The target was the Streptomyces killer toxin-like beta/gamma crystallin domain-containing protein.

Target sequence: MNGSIARRALRFAGVTGVALAATVATALPAHAINRVDCGERSDFLYFEVDGVNPCFANAGTIDVAIYGVGWMNTGNNEVSFTYRTVLGGPQWDWGRLPKWYAFDLGLASGSPSGKVHKIERITIY

Starting minibinder sequence: MPEEEARAHLRELGLSEEHPEYKVVFGLMVQGLEQVPGLSREDKEHIIESYRRKFAKNPDPEVRAVLLEIADRLEERFLRQ

All structures, and the direction of every change in binding, came from computation and were not checked by experiment.

## Candidate 1: Y51V

The starting design served as the first reference. Its Tyr51, in helix 3, lay against target Tyr101 and hydrogen-bonded to the backbone of target Ala102. Y51V was predicted to impair binding and was not kept. No reliable bound structure emerged, but valine has neither the ring nor the hydroxyl, so it probably gave up both interactions.

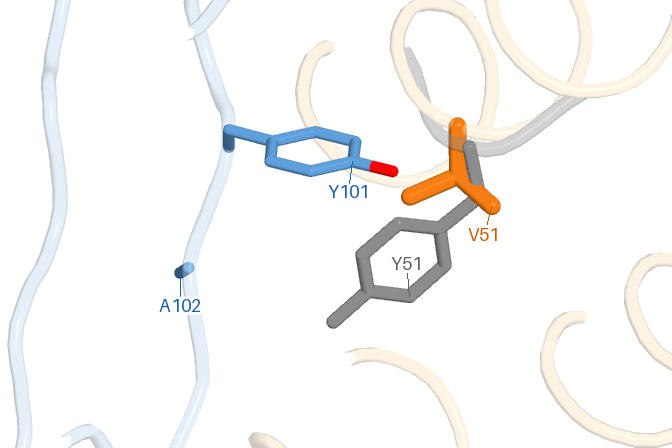
Y51V beside target Tyr101 and Ala102, with the old side chain in gray, the new one in orange and target residues in blue. Here and below, any dashes link polar atoms that lie close in one sampled model; the discussion ignores those that don't recur across predictions.

## Candidate 2: G32A

G32A added a methyl group to binder Gly32, a loop residue that only grazed target Trp71. Predicted affinity was much lower, and glycine stayed. The binder's placement became uncertain. The loop may need a backbone conformation that favors glycine, or there may be no room for a side chain.

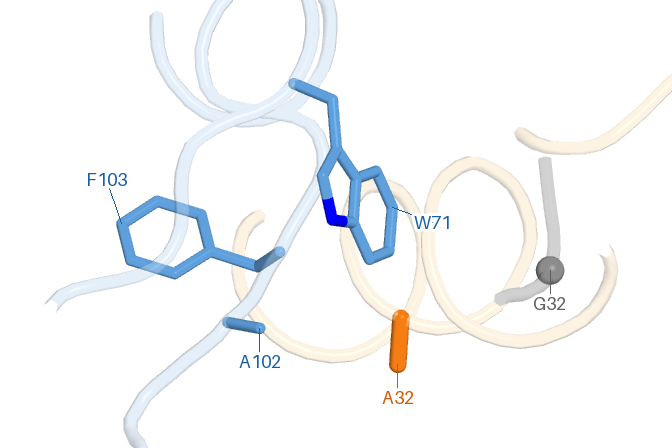
G32A laid onto the reference pose, near target Trp71, Ala102 and Phe103.

## Candidate 3: V24R and D43Q

V24R replaced a helix 2 valine that touched target Tyr101 and Phe103. D43Q replaced a helix 3 aspartate that hydrogen-bonded to target Ser42 and rested against Trp100. The pair was predicted to impair binding severely and was dropped. The modelled complex was unreliable. Burying arginine's charge among aromatic rings was a plausible cost, though the two mutations could not be judged separately.

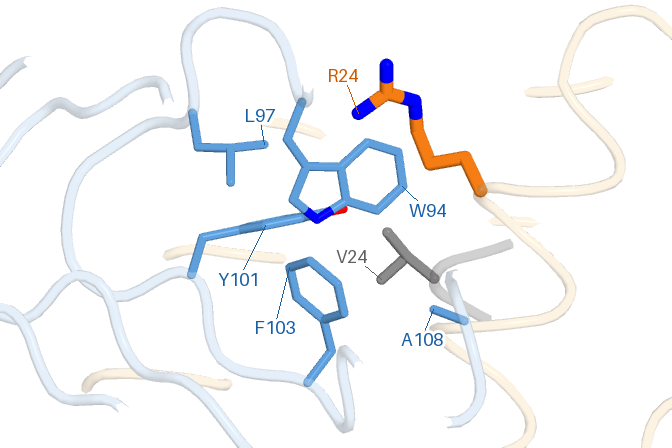
V24R overlaid on the reference pose, among target Trp94, Tyr101 and Phe103.

## Candidate 4: D43L and Y51M

Two helix 3 mutations came together: D43L at the contact with target Ser42 and Trp100, and Y51M at the contact with target Tyr101 and Ala102. Predicted affinity was lower, so neither was retained. The new contacts could not be established. Neither side chain could reproduce its predecessor's hydrogen bond, and either loss might have mattered.

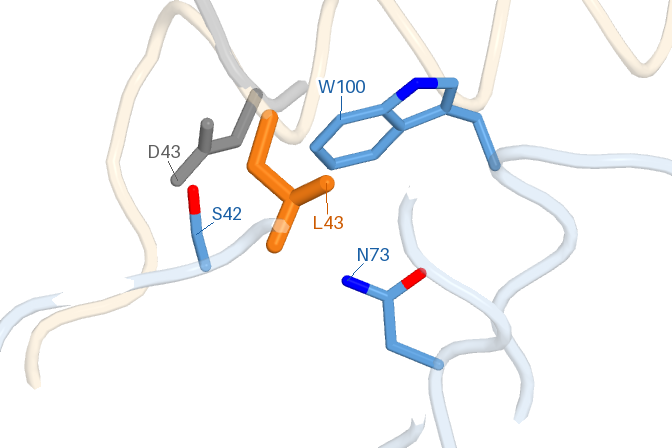
D43L placed on the reference pose, with target Ser42, Asn73 and Trp100.

## Candidate 5: G32F and I47W

G32F changed the loop glycine beside target Trp71, while I47W changed a helix 3 isoleucine seated against target Trp100 and Ala102. This candidate had far lower predicted affinity and was set aside. No dependable binding mode was found. Both mutations added large rings, and either could have held the binder off the target surface.

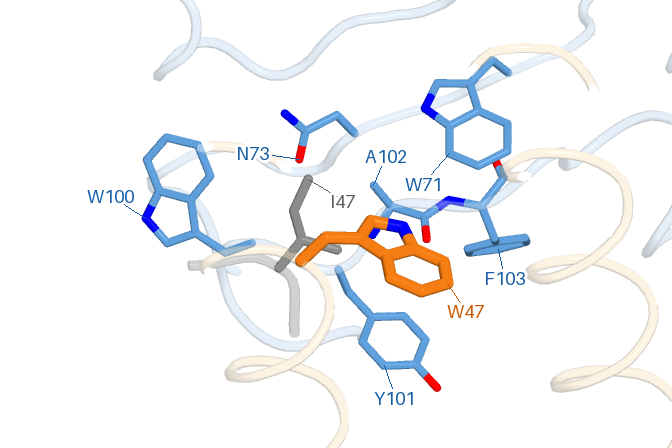
I47W superimposed on the reference pose, near target Trp71, Trp100 and Ala102.

## Candidate 6: F55G

Binder Phe55, in helix 3, made only glancing contact with target Tyr101. F55G was predicted to impair binding greatly, and the reference stood. The resulting complex was poorly defined, and so marginal a contact hardly explained the loss. Glycine may have destabilized the helix or removed packing within the binder.

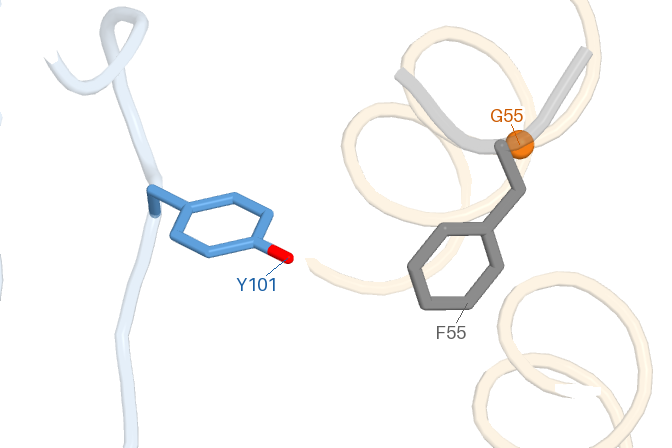
F55G laid onto the reference pose, beside target Tyr101.

## Candidate 7: K23E

K23E reversed the charge of a helix 2 lysine that leaned on target Ala108. Predicted affinity came out much lower, so lysine remained. The binder could not be placed with confidence. Glutamate offers a shorter nonpolar stretch for packing, but the Ala108 contact alone did not account for an effect this large.

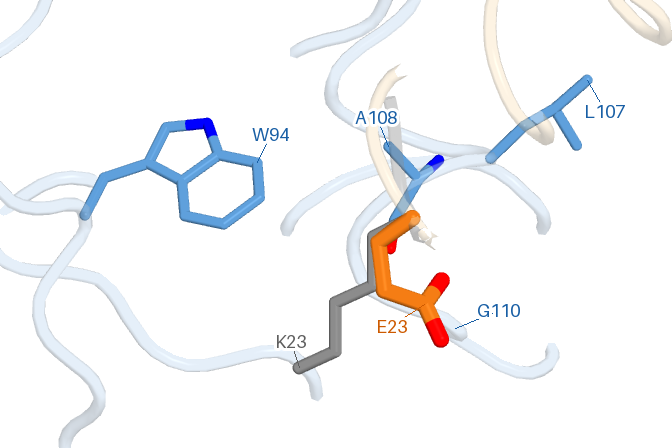
K23E overlaid on the reference pose, with target Trp94, Leu107 and Ala108.

## Candidate 8: E21R

Binder Glu21, in helix 2, formed a hydrogen bond with target Tyr101. E21R was predicted to impair binding sharply and was discarded. With no trustworthy structure, the cause stayed open. Arginine's length or positive charge may have mattered more than the hydrogen bond itself.

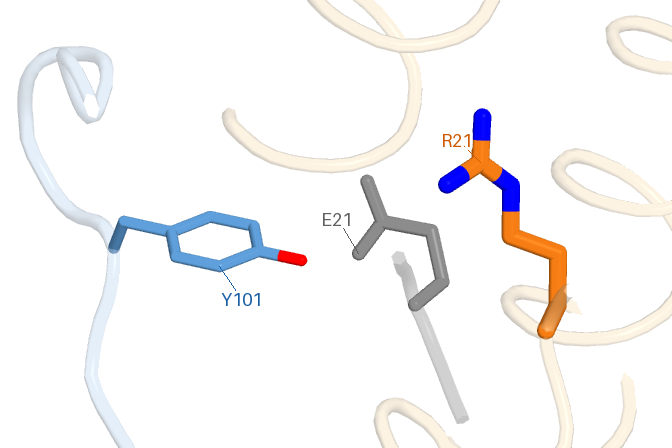
E21R placed on the reference pose, next to target Tyr101.

## Candidate 9: V24Y

V24Y put an aromatic ring where binder Val24 met target Tyr101 and Phe103. Predicted affinity was lower than the reference's, and the mutation was not adopted. The bound arrangement was uncertain, but tyrosine was probably too large or too polar for a space that had held a compact aliphatic group.

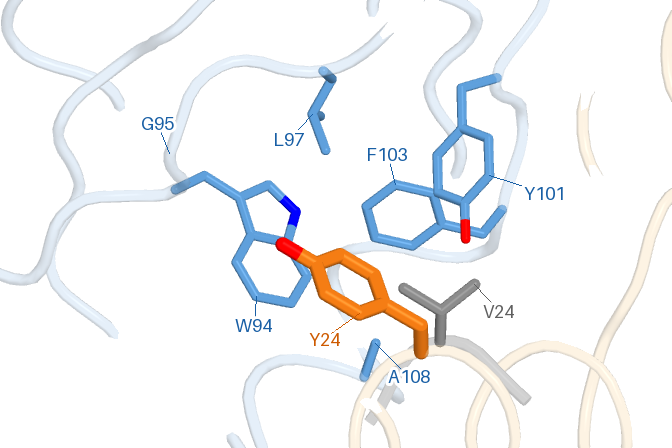
V24Y superimposed on the reference pose, among target Trp94, Tyr101 and Phe103.

## Candidate 10: V30I and F55M

V30I altered a helix 2 valine with no consistent target contact, and F55M altered the helix 3 phenylalanine that brushed target Tyr101. Together they were predicted to impair binding heavily, and both were dropped. No convincing complex resulted. Since neither original residue contributed much direct contact, disturbed packing within the binder was a possible cause, at either site.

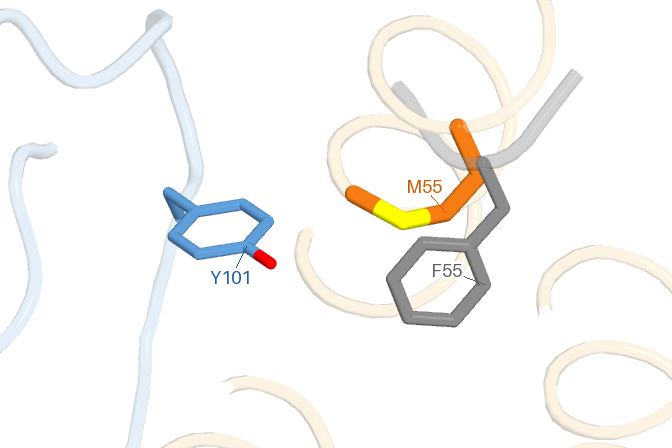
F55M laid onto the reference pose, near target Tyr101.

## Candidate 11: S50I

In helix 3, binder Ser50 hydrogen-bonded to the backbone of target Lys99 and touched target Trp100. With S50I, predicted affinity was far lower, so serine was retained. The new interface could not be resolved. Isoleucine probably crowded the target loop while leaving a backbone polar group without its partner.

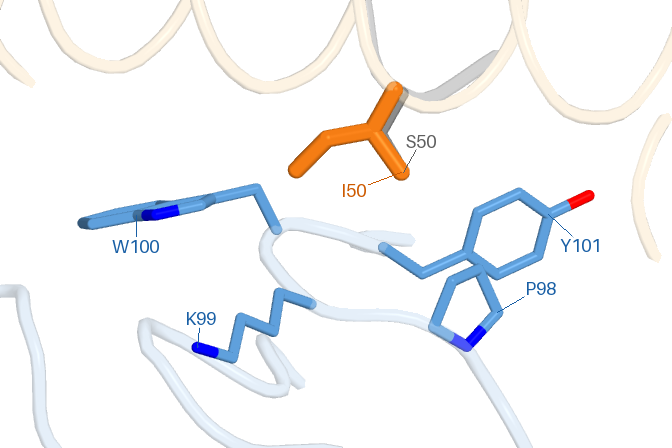
S50I overlaid on the reference pose, with target Pro98, Lys99, Trp100 and Tyr101.

## Candidate 12: H46W and Y51W

H46W enlarged a helix 3 histidine lying on target Trp100. Y51W enlarged the tyrosine that engaged target Tyr101 and the Ala102 backbone. The combination was predicted to impair binding severely and was not carried forward. Its geometry remained unclear. Either indole might have been too bulky, and tryptophan also lacks the hydroxyl of Tyr51.

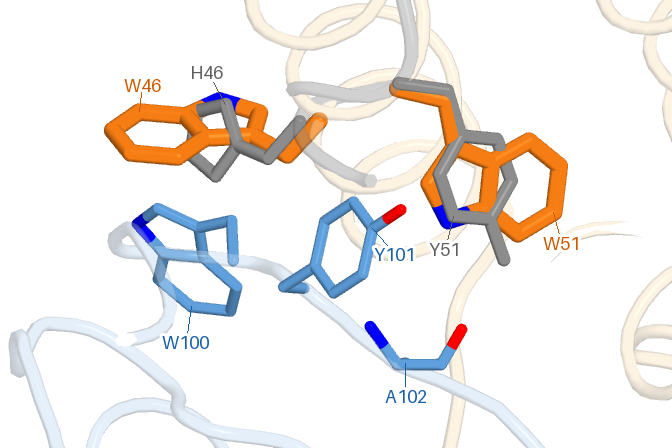
Y51W and H46W placed on the reference pose, beside target Trp100, Tyr101 and Ala102.

## Candidate 13: L28F

Binder Leu28, in helix 2, sat against target Trp71. L28F gave much lower predicted affinity, leaving the reference unchanged. No bound position could be assigned reliably. Because both residues are hydrophobic, shape was the likelier problem: a flat, rigid ring may not have fitted where branched leucine did.

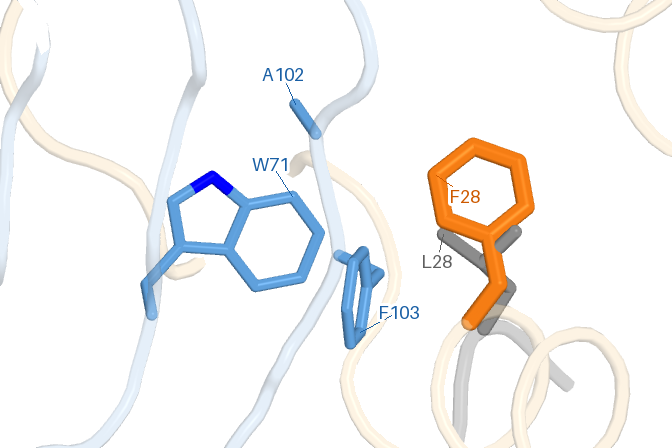
L28F superimposed on the reference pose, near target Trp71, Ala102 and Phe103.

## Candidate 14: K54Q

K54Q removed the charge from a helix 3 lysine that lay against target Pro98 and Tyr101. It was predicted to improve binding greatly, and this candidate became the reference.

Gln54 touched the same target residues, while binder Glu21 lost its hydrogen bond to target Tyr101, which suggested that bond was dispensable. The contacts did not explain the gain. A neutral amide may have been cheaper to shield from water than a charged amine, or better tolerated near target Lys99.

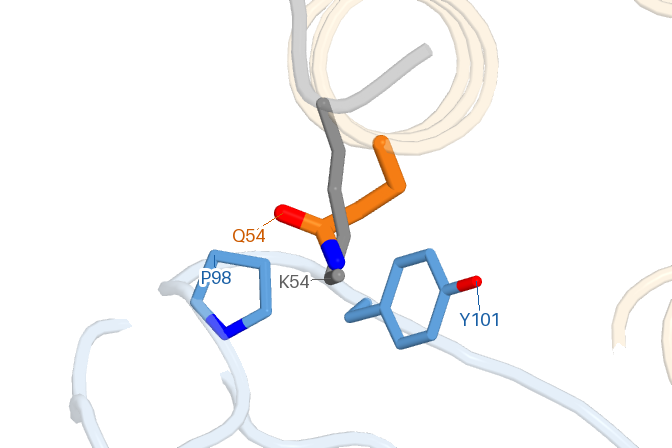
K54Q with target Pro98 and Tyr101.

## Candidate 15: G38K and H46L

G38K added a side chain to a loop glycine that scarcely reached target Ser42, and H46L replaced the helix 3 histidine on target Trp100. Predicted affinity was higher, so both mutations joined K54Q in the reference.

Lys38 lay along target Glu40 and formed a salt bridge with it, while Leu46 kept the contact with target Trp100. The new charge pair could have helped, as could a more hydrophobic partner for the indole. Neither mutation was tried alone, so the credit could not be divided.

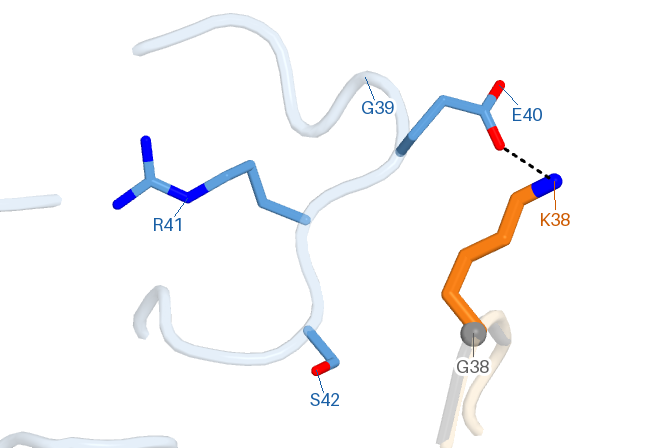
G38K with target Gly39, Glu40, Arg41 and Ser42.

## Candidate 16: D43E

D43E added a methylene to binder Asp43, which hydrogen-bonded to target Ser42 and touched target Trp100. The mutation was predicted to impair binding, and aspartate stayed.

Glu43 preserved both interactions, and binder Val24 gained contact with target Trp94. However, binder Gln31 lost a hydrogen bond to target Trp71, binder Gln35 came away from the same ring, and binder Val36 left target Asn73. Accommodating the longer side chain may have shifted the binder and loosened this neighboring patch.

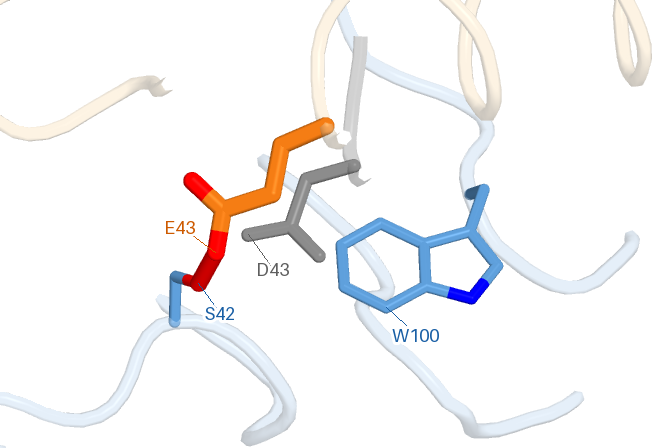
D43E beside target Ser42 and Trp100.

## Candidate 17: G32L

G32L placed a branched side chain on the binder loop glycine that skimmed target Trp71. Predicted affinity was much lower, and the reference was kept. No credible complex was obtained. Alanine had fared similarly, as had phenylalanine in a double mutant, which suggested that this position tolerated side chains poorly regardless of size.

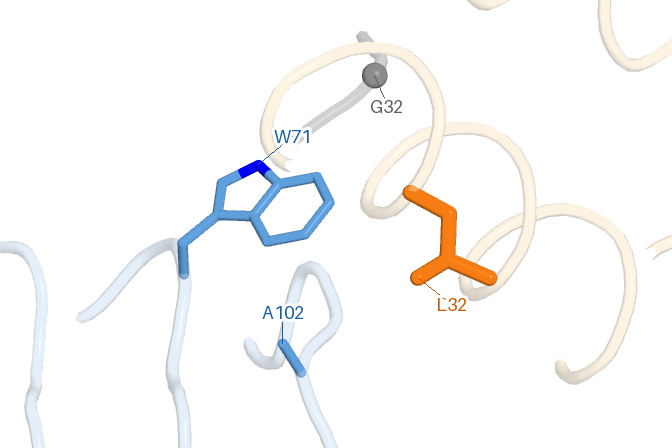
G32L laid onto the reference pose, near target Trp71 and Ala102.

## Candidate 18: V24I

In the reference, binder Val24 rested on target Phe103. V24I, which added a single carbon, was predicted to improve binding and was adopted.

Ile24 kept that contact, and neighboring binder Lys23 gained one with target Leu107. Isoleucine probably filled the hydrophobic space more fully while keeping valine's branched shape, without the bulk of tyrosine or the charge of arginine.

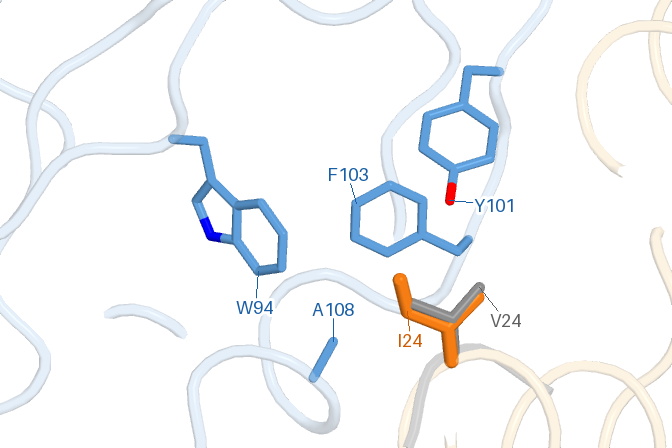
V24I among target Trp94, Tyr101, Phe103 and Ala108.

## Final design and target preferences

Candidate 18 was the best overall. It carried V24I, G38K, H46L and K54Q, its predicted affinity was far higher than the starting design's, and its interface was modelled with confidence.

Final sequence: MPEEEARAHLRELGLSEEHPEYKIVFGLMVQGLEQVPKLSREDKELIIESYRRQFAKNPDPEVRAVLLEIADRLEERFLRQ

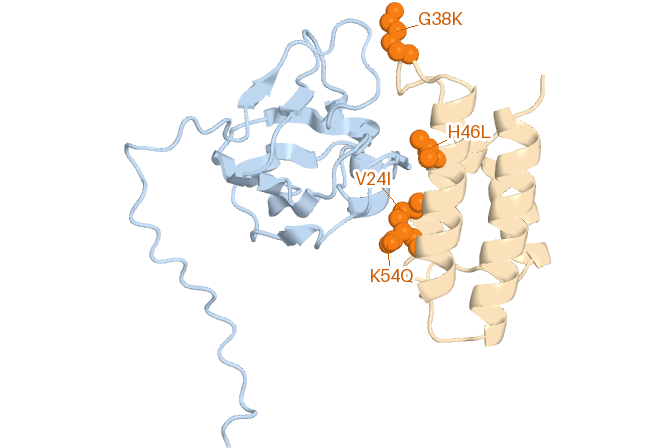
The final complex, with the target in pale blue, the binder in pale orange and side chains that differ from the start as orange spheres.

Along binder helix 2, the predictions favored medium-sized aliphatic residues against the target's aromatic rings: Ile24 on Phe103 and Leu28 on Trp71. Binder Lys23 and Phe26 covered target Leu107, and binder Gln31 hydrogen-bonded to target Trp71 and Asp104. In the following loop they favored glycine at position 32, with Leu33, Gln35 and Val36 gathered around target Trp71 and Lys38 paired with target Glu40.

Along helix 3, which covered target Pro98 through Ala102, the favored design set nonpolar Leu46 and Ile47 against target Trp100 and neutral Gln54 against target Pro98 and Tyr101. Its hydrogen bonds appeared to need side chains of particular reach: Asp43 to target Ser42, and Ser50 and Tyr51 to the target backbone.

The predictions disfavored aromatic rings at binder positions 24 and 28, side chains at 32, a longer acid at 43, loss of the hydroxyl at 50 or 51, charge reversal at 21 or 23, and removal of the Phe55 side chain. Overall, they favored close fit and well-placed polar groups over added bulk.